Side-chain replacements in a nanobody against an Rpn6 domain protein

The target was a 26S proteasome regulatory subunit Rpn6 N-terminal domain-containing protein from malvids, possibly just one domain of it: MSSSYLPATTDSIAQALEASNRSDSISILYRVLDDPSSSPDALRIKEQAITNLSDYLREENRAQDLCNLLTVETLLFTDSQGKNCQNCQGNY

The starting binder was a 115-residue nanobody: EVQLVESGGGLVQAGESLRLSCAASGSIASMSLLGWYRQPPGKQREGVAAIVAHDVRAYAESVKGRFAISKANAKNTVYLQMNSLRPEDTAVYYCKVDYNNREYWGQGTQVTVSS

Modelled complex:
Amino acid sequence: MSSSYLPATTDSIAQALEASNRSDSISILYRVLDDPSSSPDALRIKEQAITNLSDYLREENRAQDLCNLLTVETLLFTDSQGKNCQNCQGNY
Amino acid sequence: EVQLVESGGGLVQAGESLRLSCAASGSIASMSLLGWYRQPPGKQREGVAAIVAHDVRAYAESVKGRFAISKANAKNTVYLQMNSLRPEDTAVYYCKVDYNNREYWGQGTQVTVSS
Repeated sequence: MSSSYLPATTDSIAQALEASNRSDSISILYRVLDDPSSSPDALRIKEQAITNLSDYLREENRAQDLCNLLTVETLLFTDSQGKNCQNCQGNY
Repeated sequence: EVQLVESGGGLVQAGESLRLSCAASGSIASMSLLGWYRQPPGKQREGVAAIVAHDVRAYAESVKGRFAISKANAKNTVYLQMNSLRPEDTAVYYCKVDYNNREYWGQGTQVTVSS
């Protein structure tokens, strides 16, 4: 279990959104995703974290990290809602 | 160009453990994704576990609590510890890394779990 995670709570999301710069916001949101909890409440918060991260990564033109985040989303949730990342999947 | 070599696969009985290793020819600290995938017989390849930015770890629901992904940056090696193995874990397991907007795959290692 990683000691660097933040608990997946609304307070942690608020901390990320109130951070003084984009880099800190991104770091906090990743730490929320690393919370080992799989409770329904934690998964709801992780979904919010993924949404905010996706927006930030898109704004920062970090396409590879965005594709990797979709991999995380697919692994964390059993629902097949993931989008194909046309550039990062290298579909054949 | 990154080369990946998986090892540690084999034939085991249900309930036993295996540890897979993936040795990379480059610095894994520079890679944006370190992952394990598997292809069960007659099925499509599926994700098993990944480490992404900020060392965030994610697992497929079917393996959570039984499998653990880890890495040793000093050895440029990614690991998959597989505990409480079940026959449905039978598959070819592949290591994947993402580096410089390209993905690299190992050759695969067979894991067979008999009941």

Residues are numbered sequentially along each chain, not by an antibody scheme. All structures and outcomes here were predicted by computation, and none was measured.

The site was mostly helical. One stretch of the target presented S27, Y30, L33 and D34, and another presented Q64, N68, T71, V72 and L75. The binder's CDR2 lay across both, while CDR1 met N68 and T71 and CDR3 reached Q64. From the framework, binder K64 hydrogen-bonded to target S38 in a nearby loop.

The first trial made the replacement D98→S in CDR3, where the aspartate had rested against target Q64 and hydrogen-bonded to it. The variant came out ahead in the prediction and became the best design so far. Serine only grazed target Q64 and N68, so the contacts do not explain the gain. Possibly a small neutral group was easier to accommodate than a carboxylate, which is costly to draw out of water.

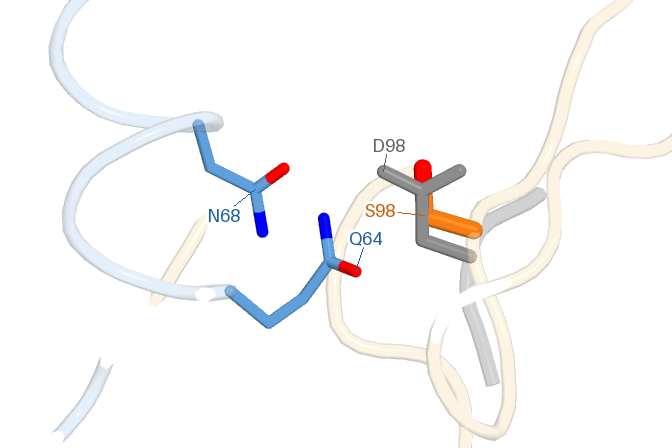
D98→S beside target Q64 and N68, with the old side chain in gray, the new one in orange and target residues in blue. Here and below, any dashes link polar atoms that lie close in one sampled model; only those that persist from model to model count as bonds in the text.

With S98 in place, the second trial combined A53→S and D55→G in CDR2. The alanine had lain against target Y30, and the aspartate had brushed target D34. The pair was computed to be strongly unfavorable. S53 still met Y30, while G55 had no lasting contact. A hydroxyl may suit that aromatic ring less well than a plain methyl, or glycine may have loosened the loop; the two effects could not be separated.

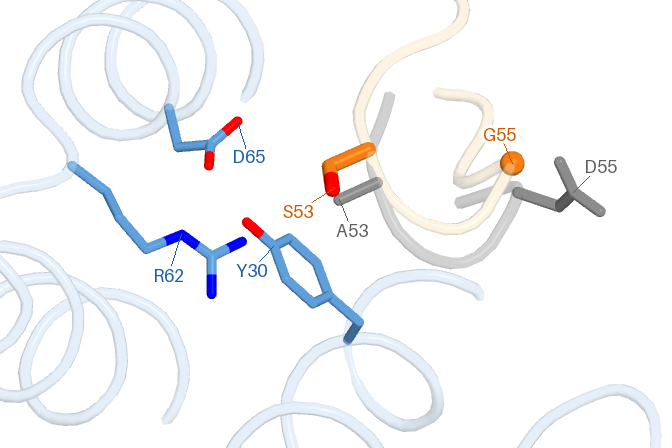
A53→S and D55→G, shown with target Y30, R62 and D65.

The third trial paired S98→F with R102→L in CDR3. The serine had been in light contact with target Q64 and N68, and the arginine with Q64. This design fell far behind in the prediction. F98 pressed against target Q64 and C85, L102 made no consistent contact, and the binder shifted on the target. The large ring may have forced that movement, though the loss of the arginine could also have mattered.

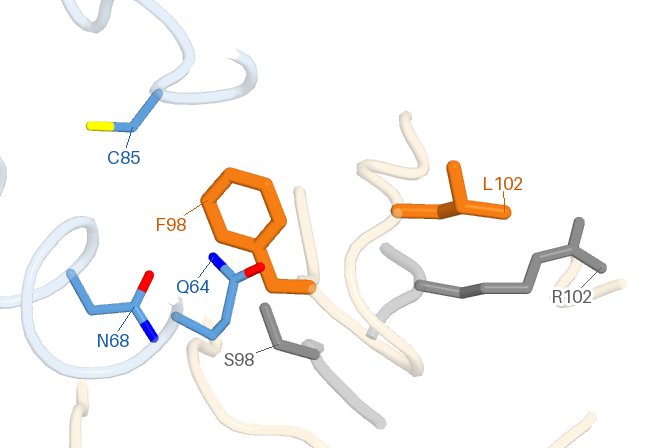
S98→F and R102→L near target Q64, N68 and C85.

In the fourth trial the replacements were V52→F and A53→E. In the best design so far, the valine sat against target N68 and V72, and the alanine against Y30. Together they were predicted to be highly deleterious, and no reliable binding arrangement emerged. Crowding is a plausible cause, since both side chains grew and one also brought a charge next to an aromatic ring.

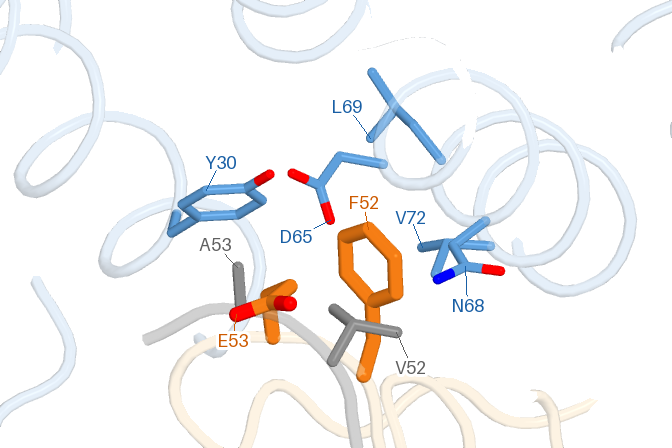
V52→F and A53→E among target Y30, D65, N68, L69 and V72.

The fifth trial introduced A50→Y and R57→Y. The alanine had just reached target T71 and L75. The arginine held target D34 through a backbone hydrogen bond and, in the model of the S98 design, a salt bridge. The prediction put this variant far behind, with its placement on the target uncertain. Tyrosine cannot form that salt bridge, and a ring at position 50 may not have fitted, but either change might have been responsible.

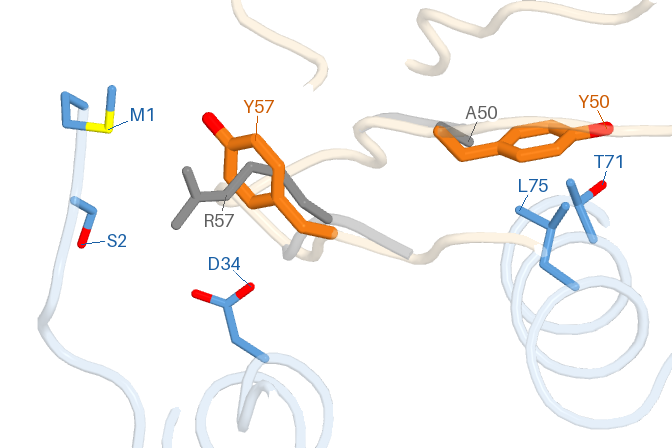
A50→Y and R57→Y laid onto the earlier design's pose, with target M1, S2, D34, T71 and L75.

The sixth trial changed CDR1 by L33→N. The binder's leucine had nestled against target N68 and T71. The replacement was computed to be very unfavorable and left no dependable model of the complex. Asparagine is close to leucine in shape but polar, which suggests that the position needed a nonpolar surface. Polar target residues still have carbon atoms that a leucine can cover.

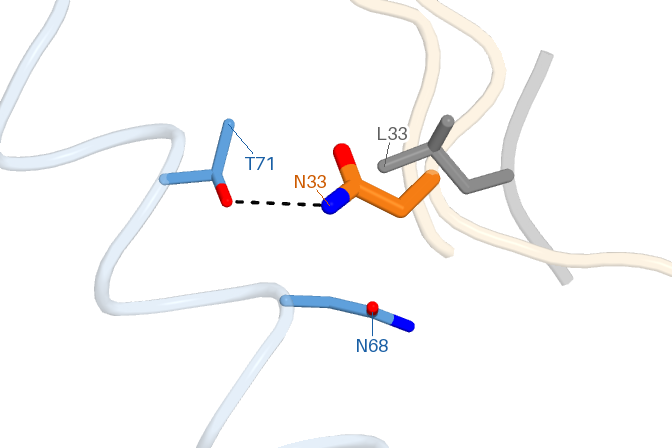
L33→N in the binder, next to target N68 and T71.

The seventh trial made R57→Y alone, at the arginine that paired with target D34. It came out far behind in the prediction, and the binder could not be placed with confidence. The tyrosine at 50 had therefore not been needed for the earlier setback. The likeliest reason was the loss of a positive charge opposite the target's aspartate.

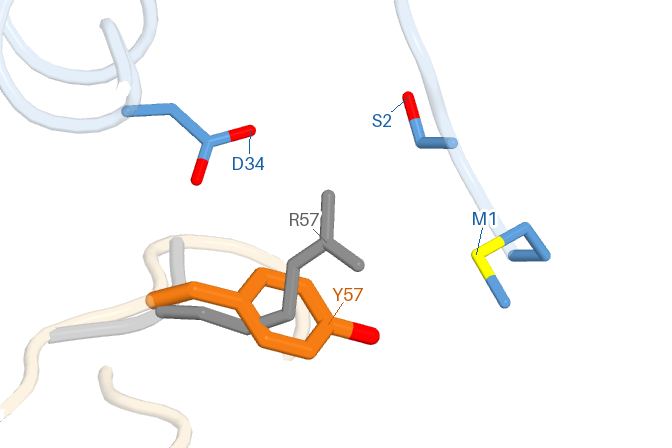
R57→Y laid onto the earlier design's pose, near target M1, S2 and D34.

The eighth trial joined L33→A with R57→L, replacing the leucine that covered target N68 and T71 and the arginine bonded to D34. The combination was predicted to be strongly deleterious. A33 kept N68 but no longer reached T71, and L57 kept the backbone hydrogen bond without the salt bridge. A backbone bond can survive a change of side chain, whereas an ion pair needs the charge. Either lost contact could account for the result.

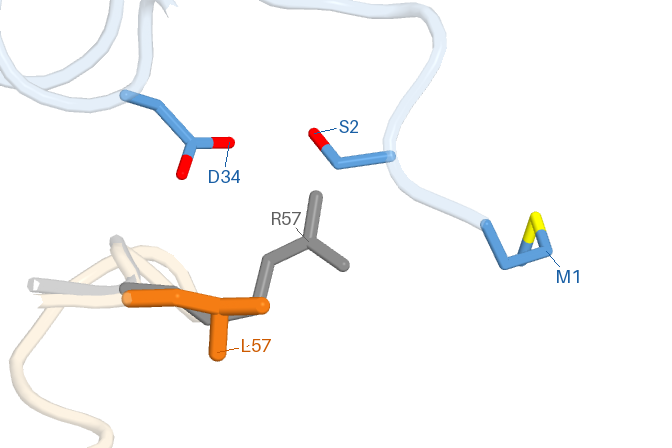
R57→L, shown with target M1, S2 and D34.

The ninth trial made H54→T and A58→L in CDR2. The histidine had leaned on target S27 and Y30, and the alanine on V72 and L75. The computed effect was very unfavorable, with no trustworthy arrangement of the two chains. Threonine may have been too short to stand in for the ring against Y30, or leucine may have fitted poorly at 58. Neither was tested alone.

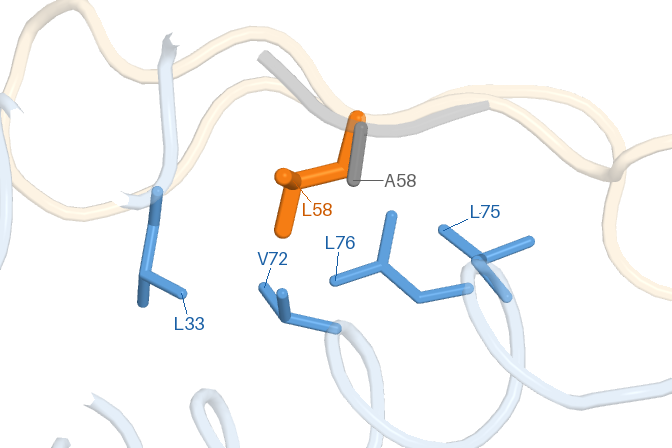
A58→L laid onto the earlier design's pose, facing target L33, V72, L75 and L76.

The tenth trial was R57→A, which cut the partner of target D34 back to a methyl group. This variant trailed far behind in the prediction and found no well-defined position on the target. Since a small side chain fared as poorly as tyrosine had, bulk alone was an unlikely explanation. Every replacement at 57 had removed the positive charge.

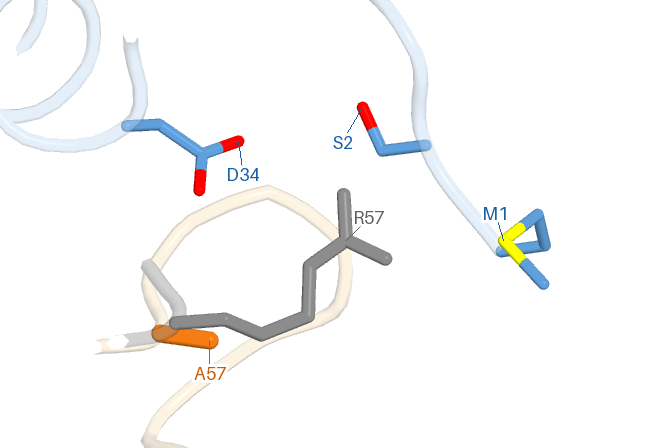
R57→A laid onto the earlier design's pose, with target M1, S2 and D34.

The eleventh trial made Y59→S, at a tyrosine that only skimmed target L75 and L76. The change was predicted to be highly deleterious, and the modelled complex became unreliable. Such light contact hardly explains so large an effect. The ring may have supported the end of CDR2 within the nanobody itself.

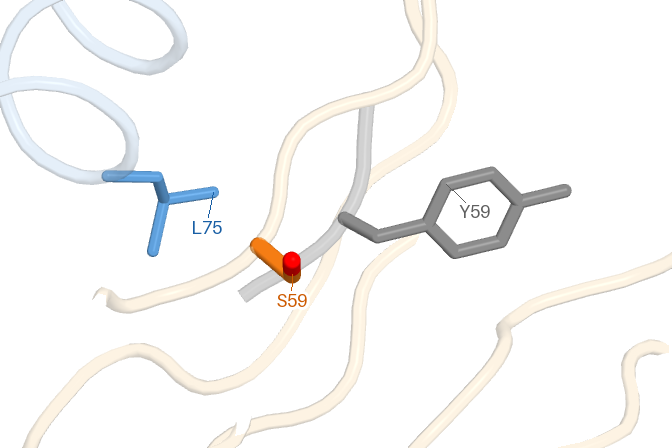
Y59→S near target L75.

In the twelfth trial, L33→V replaced the binder leucine lying on target N68 and T71. It was computed to be strongly unfavorable, and no convincing binding mode remained. Valine is nonpolar, but it is shorter and branches nearer the backbone. Taken with the asparagine and alanine variants, this suggested that the position needed both leucine's reach and its hydrocarbon character.

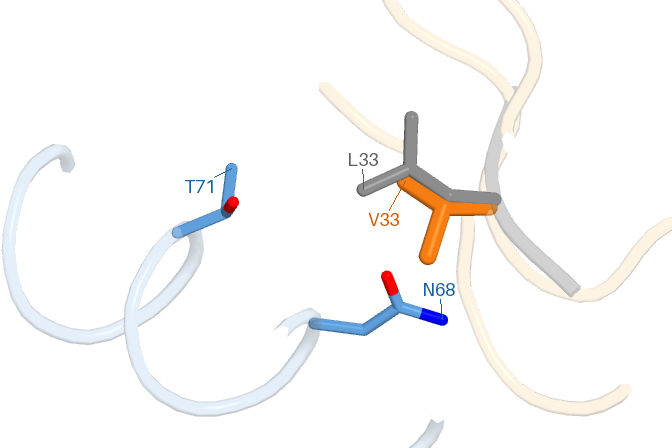
L33→V in the binder, laid onto the earlier design's pose beside target N68 and T71.

The thirteenth trial was D55→E, at the aspartate in glancing contact with target D34. The variant came out far behind in the prediction, and its position on the target was in doubt. The contacts offer little explanation, and the charge was unchanged. Aspartate often steadies tight turns, so a role in shaping CDR2 is possible and would also fit the glycine variant.

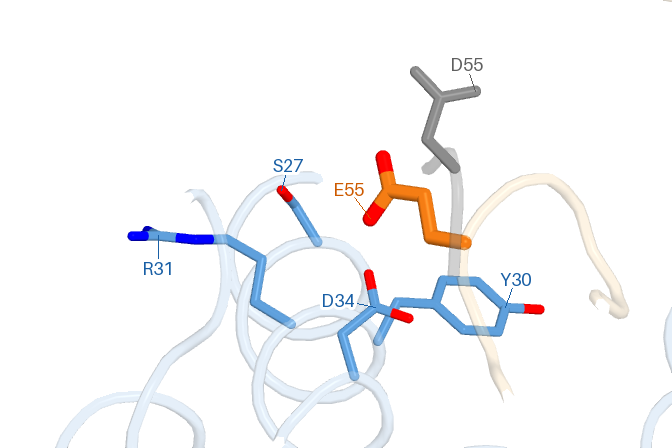
D55→E with target S27, Y30, R31 and D34.

The fourteenth trial made V56→L. The valine had been tucked against target Y30, L33 and D34. The replacement was predicted to be severely deleterious, yielding no credible placement of the binder. The space along this helix probably suited a compact side chain branched at its first carbon, and leucine may have reached too far.

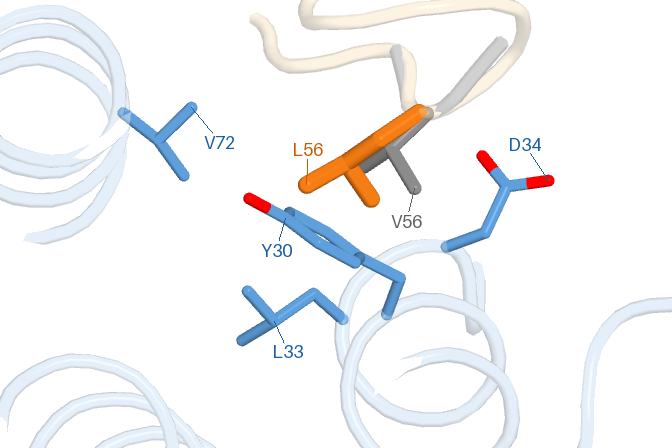
V56→L laid onto the earlier design's pose, among target Y30, L33, D34 and V72.

The fifteenth trial combined S32→T with D55→E. The serine had hydrogen-bonded to target N68 through both backbone and side chain, and the aspartate had lightly touched D34. The pair was computed to be very unfavorable, again without a reliable complex. Because D55→E had caused a large setback alone, this said little about threonine at 32, except that it did not rescue the design.

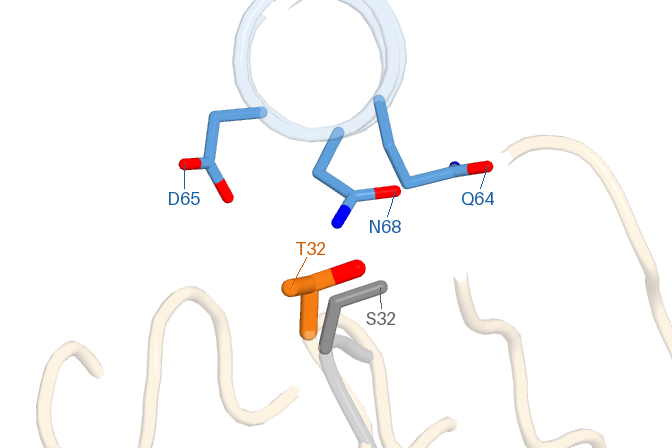
S32→T laid onto the earlier design's pose, near target Q64, D65 and N68.

The sixteenth trial made V56→T and A58→I. The valine had contacted target Y30, L33 and D34, and the alanine V72 and L75. The pair was predicted to be beneficial and was carried forward with S98 as the best design so far. T56 kept the valine's partners, while I58 extended to target L33 and L76 as well as V72 and L75. Elsewhere, binder E61 gained a hydrogen bond to target S38, and binder V52 lost its contact with N68.

Threonine has nearly valine's shape, which may be why it fitted where leucine had not, and isoleucine plausibly filled the hydrophobic patch more fully than alanine. Neither can be credited alone. The earlier leucine at 58 may have had an unsuitable shape, or may have been let down by the accompanying H54→T.

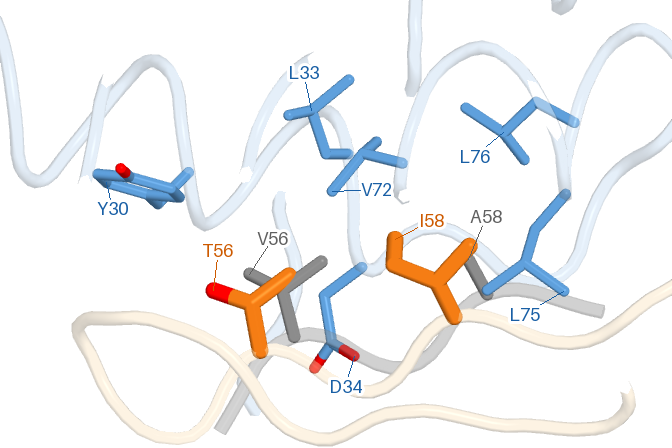
V56→T and A58→I against target Y30, L33, D34, V72, L75 and L76.

The seventeenth trial made E103→D in CDR3, where the glutamate had grazed target C88 and Q89. It was predicted to be neutral and was not kept. The shorter aspartate had no steady partner on the target, which suggests that this peripheral contact had contributed little.

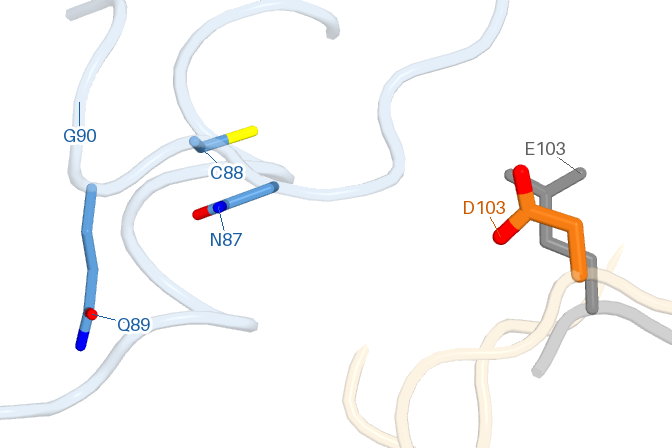
E103→D near target N87, C88, Q89 and G90.

The best design overall came from the sixteenth trial and carried V56→T, A58→I and D98→S. It came out far ahead of the start in the prediction, with a confidently modelled interface.

Its sequence was: EVQLVESGGGLVQAGESLRLSCAASGSIASMSLLGWYRQPPGKQREGVAAIVAHDTRIYAESVKGRFAISKANAKNTVYLQMNSLRPEDTAVYYCKVSYNNREYWGQGTQVTVSS

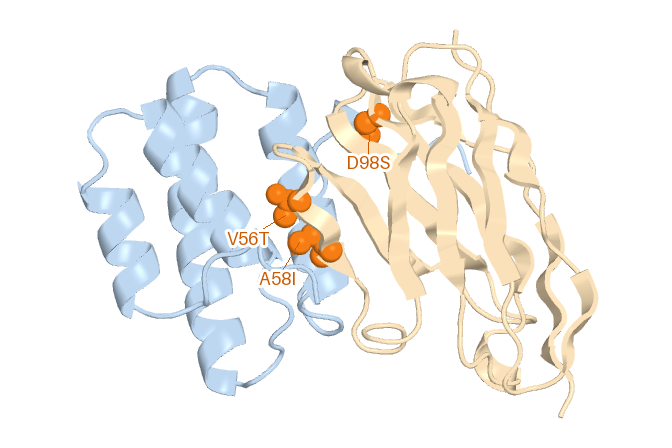
The whole final complex, with the target in pale blue, the binder in pale orange and the side chains that differ from the start as orange spheres.

For this target, the predictions favored an interface carried by CDR2 and supported by CDR1. They favored arginine at binder position 57 opposite target D34 and leucine at 33 over target N68 and T71. The best combination placed a compact, branched threonine at 56 against the Y30 helix and isoleucine at 58 on the hydrophobic patch of target L33, V72, L75 and L76. At 98, a small neutral serine was preferred. Binder S32 bonded to target N68, V52 met V72, and A53 and H54 lay against Y30, although these positions were only changed in pairs.

The predictions argued against removing the charge at 57, shortening the leucine at 33 or making it polar, and lengthening the side chain at 56. Pairs that put aromatic rings at 52 or 98 also fared poorly. Binder D55 and Y59 were best left alone, even though they made little contact with the target.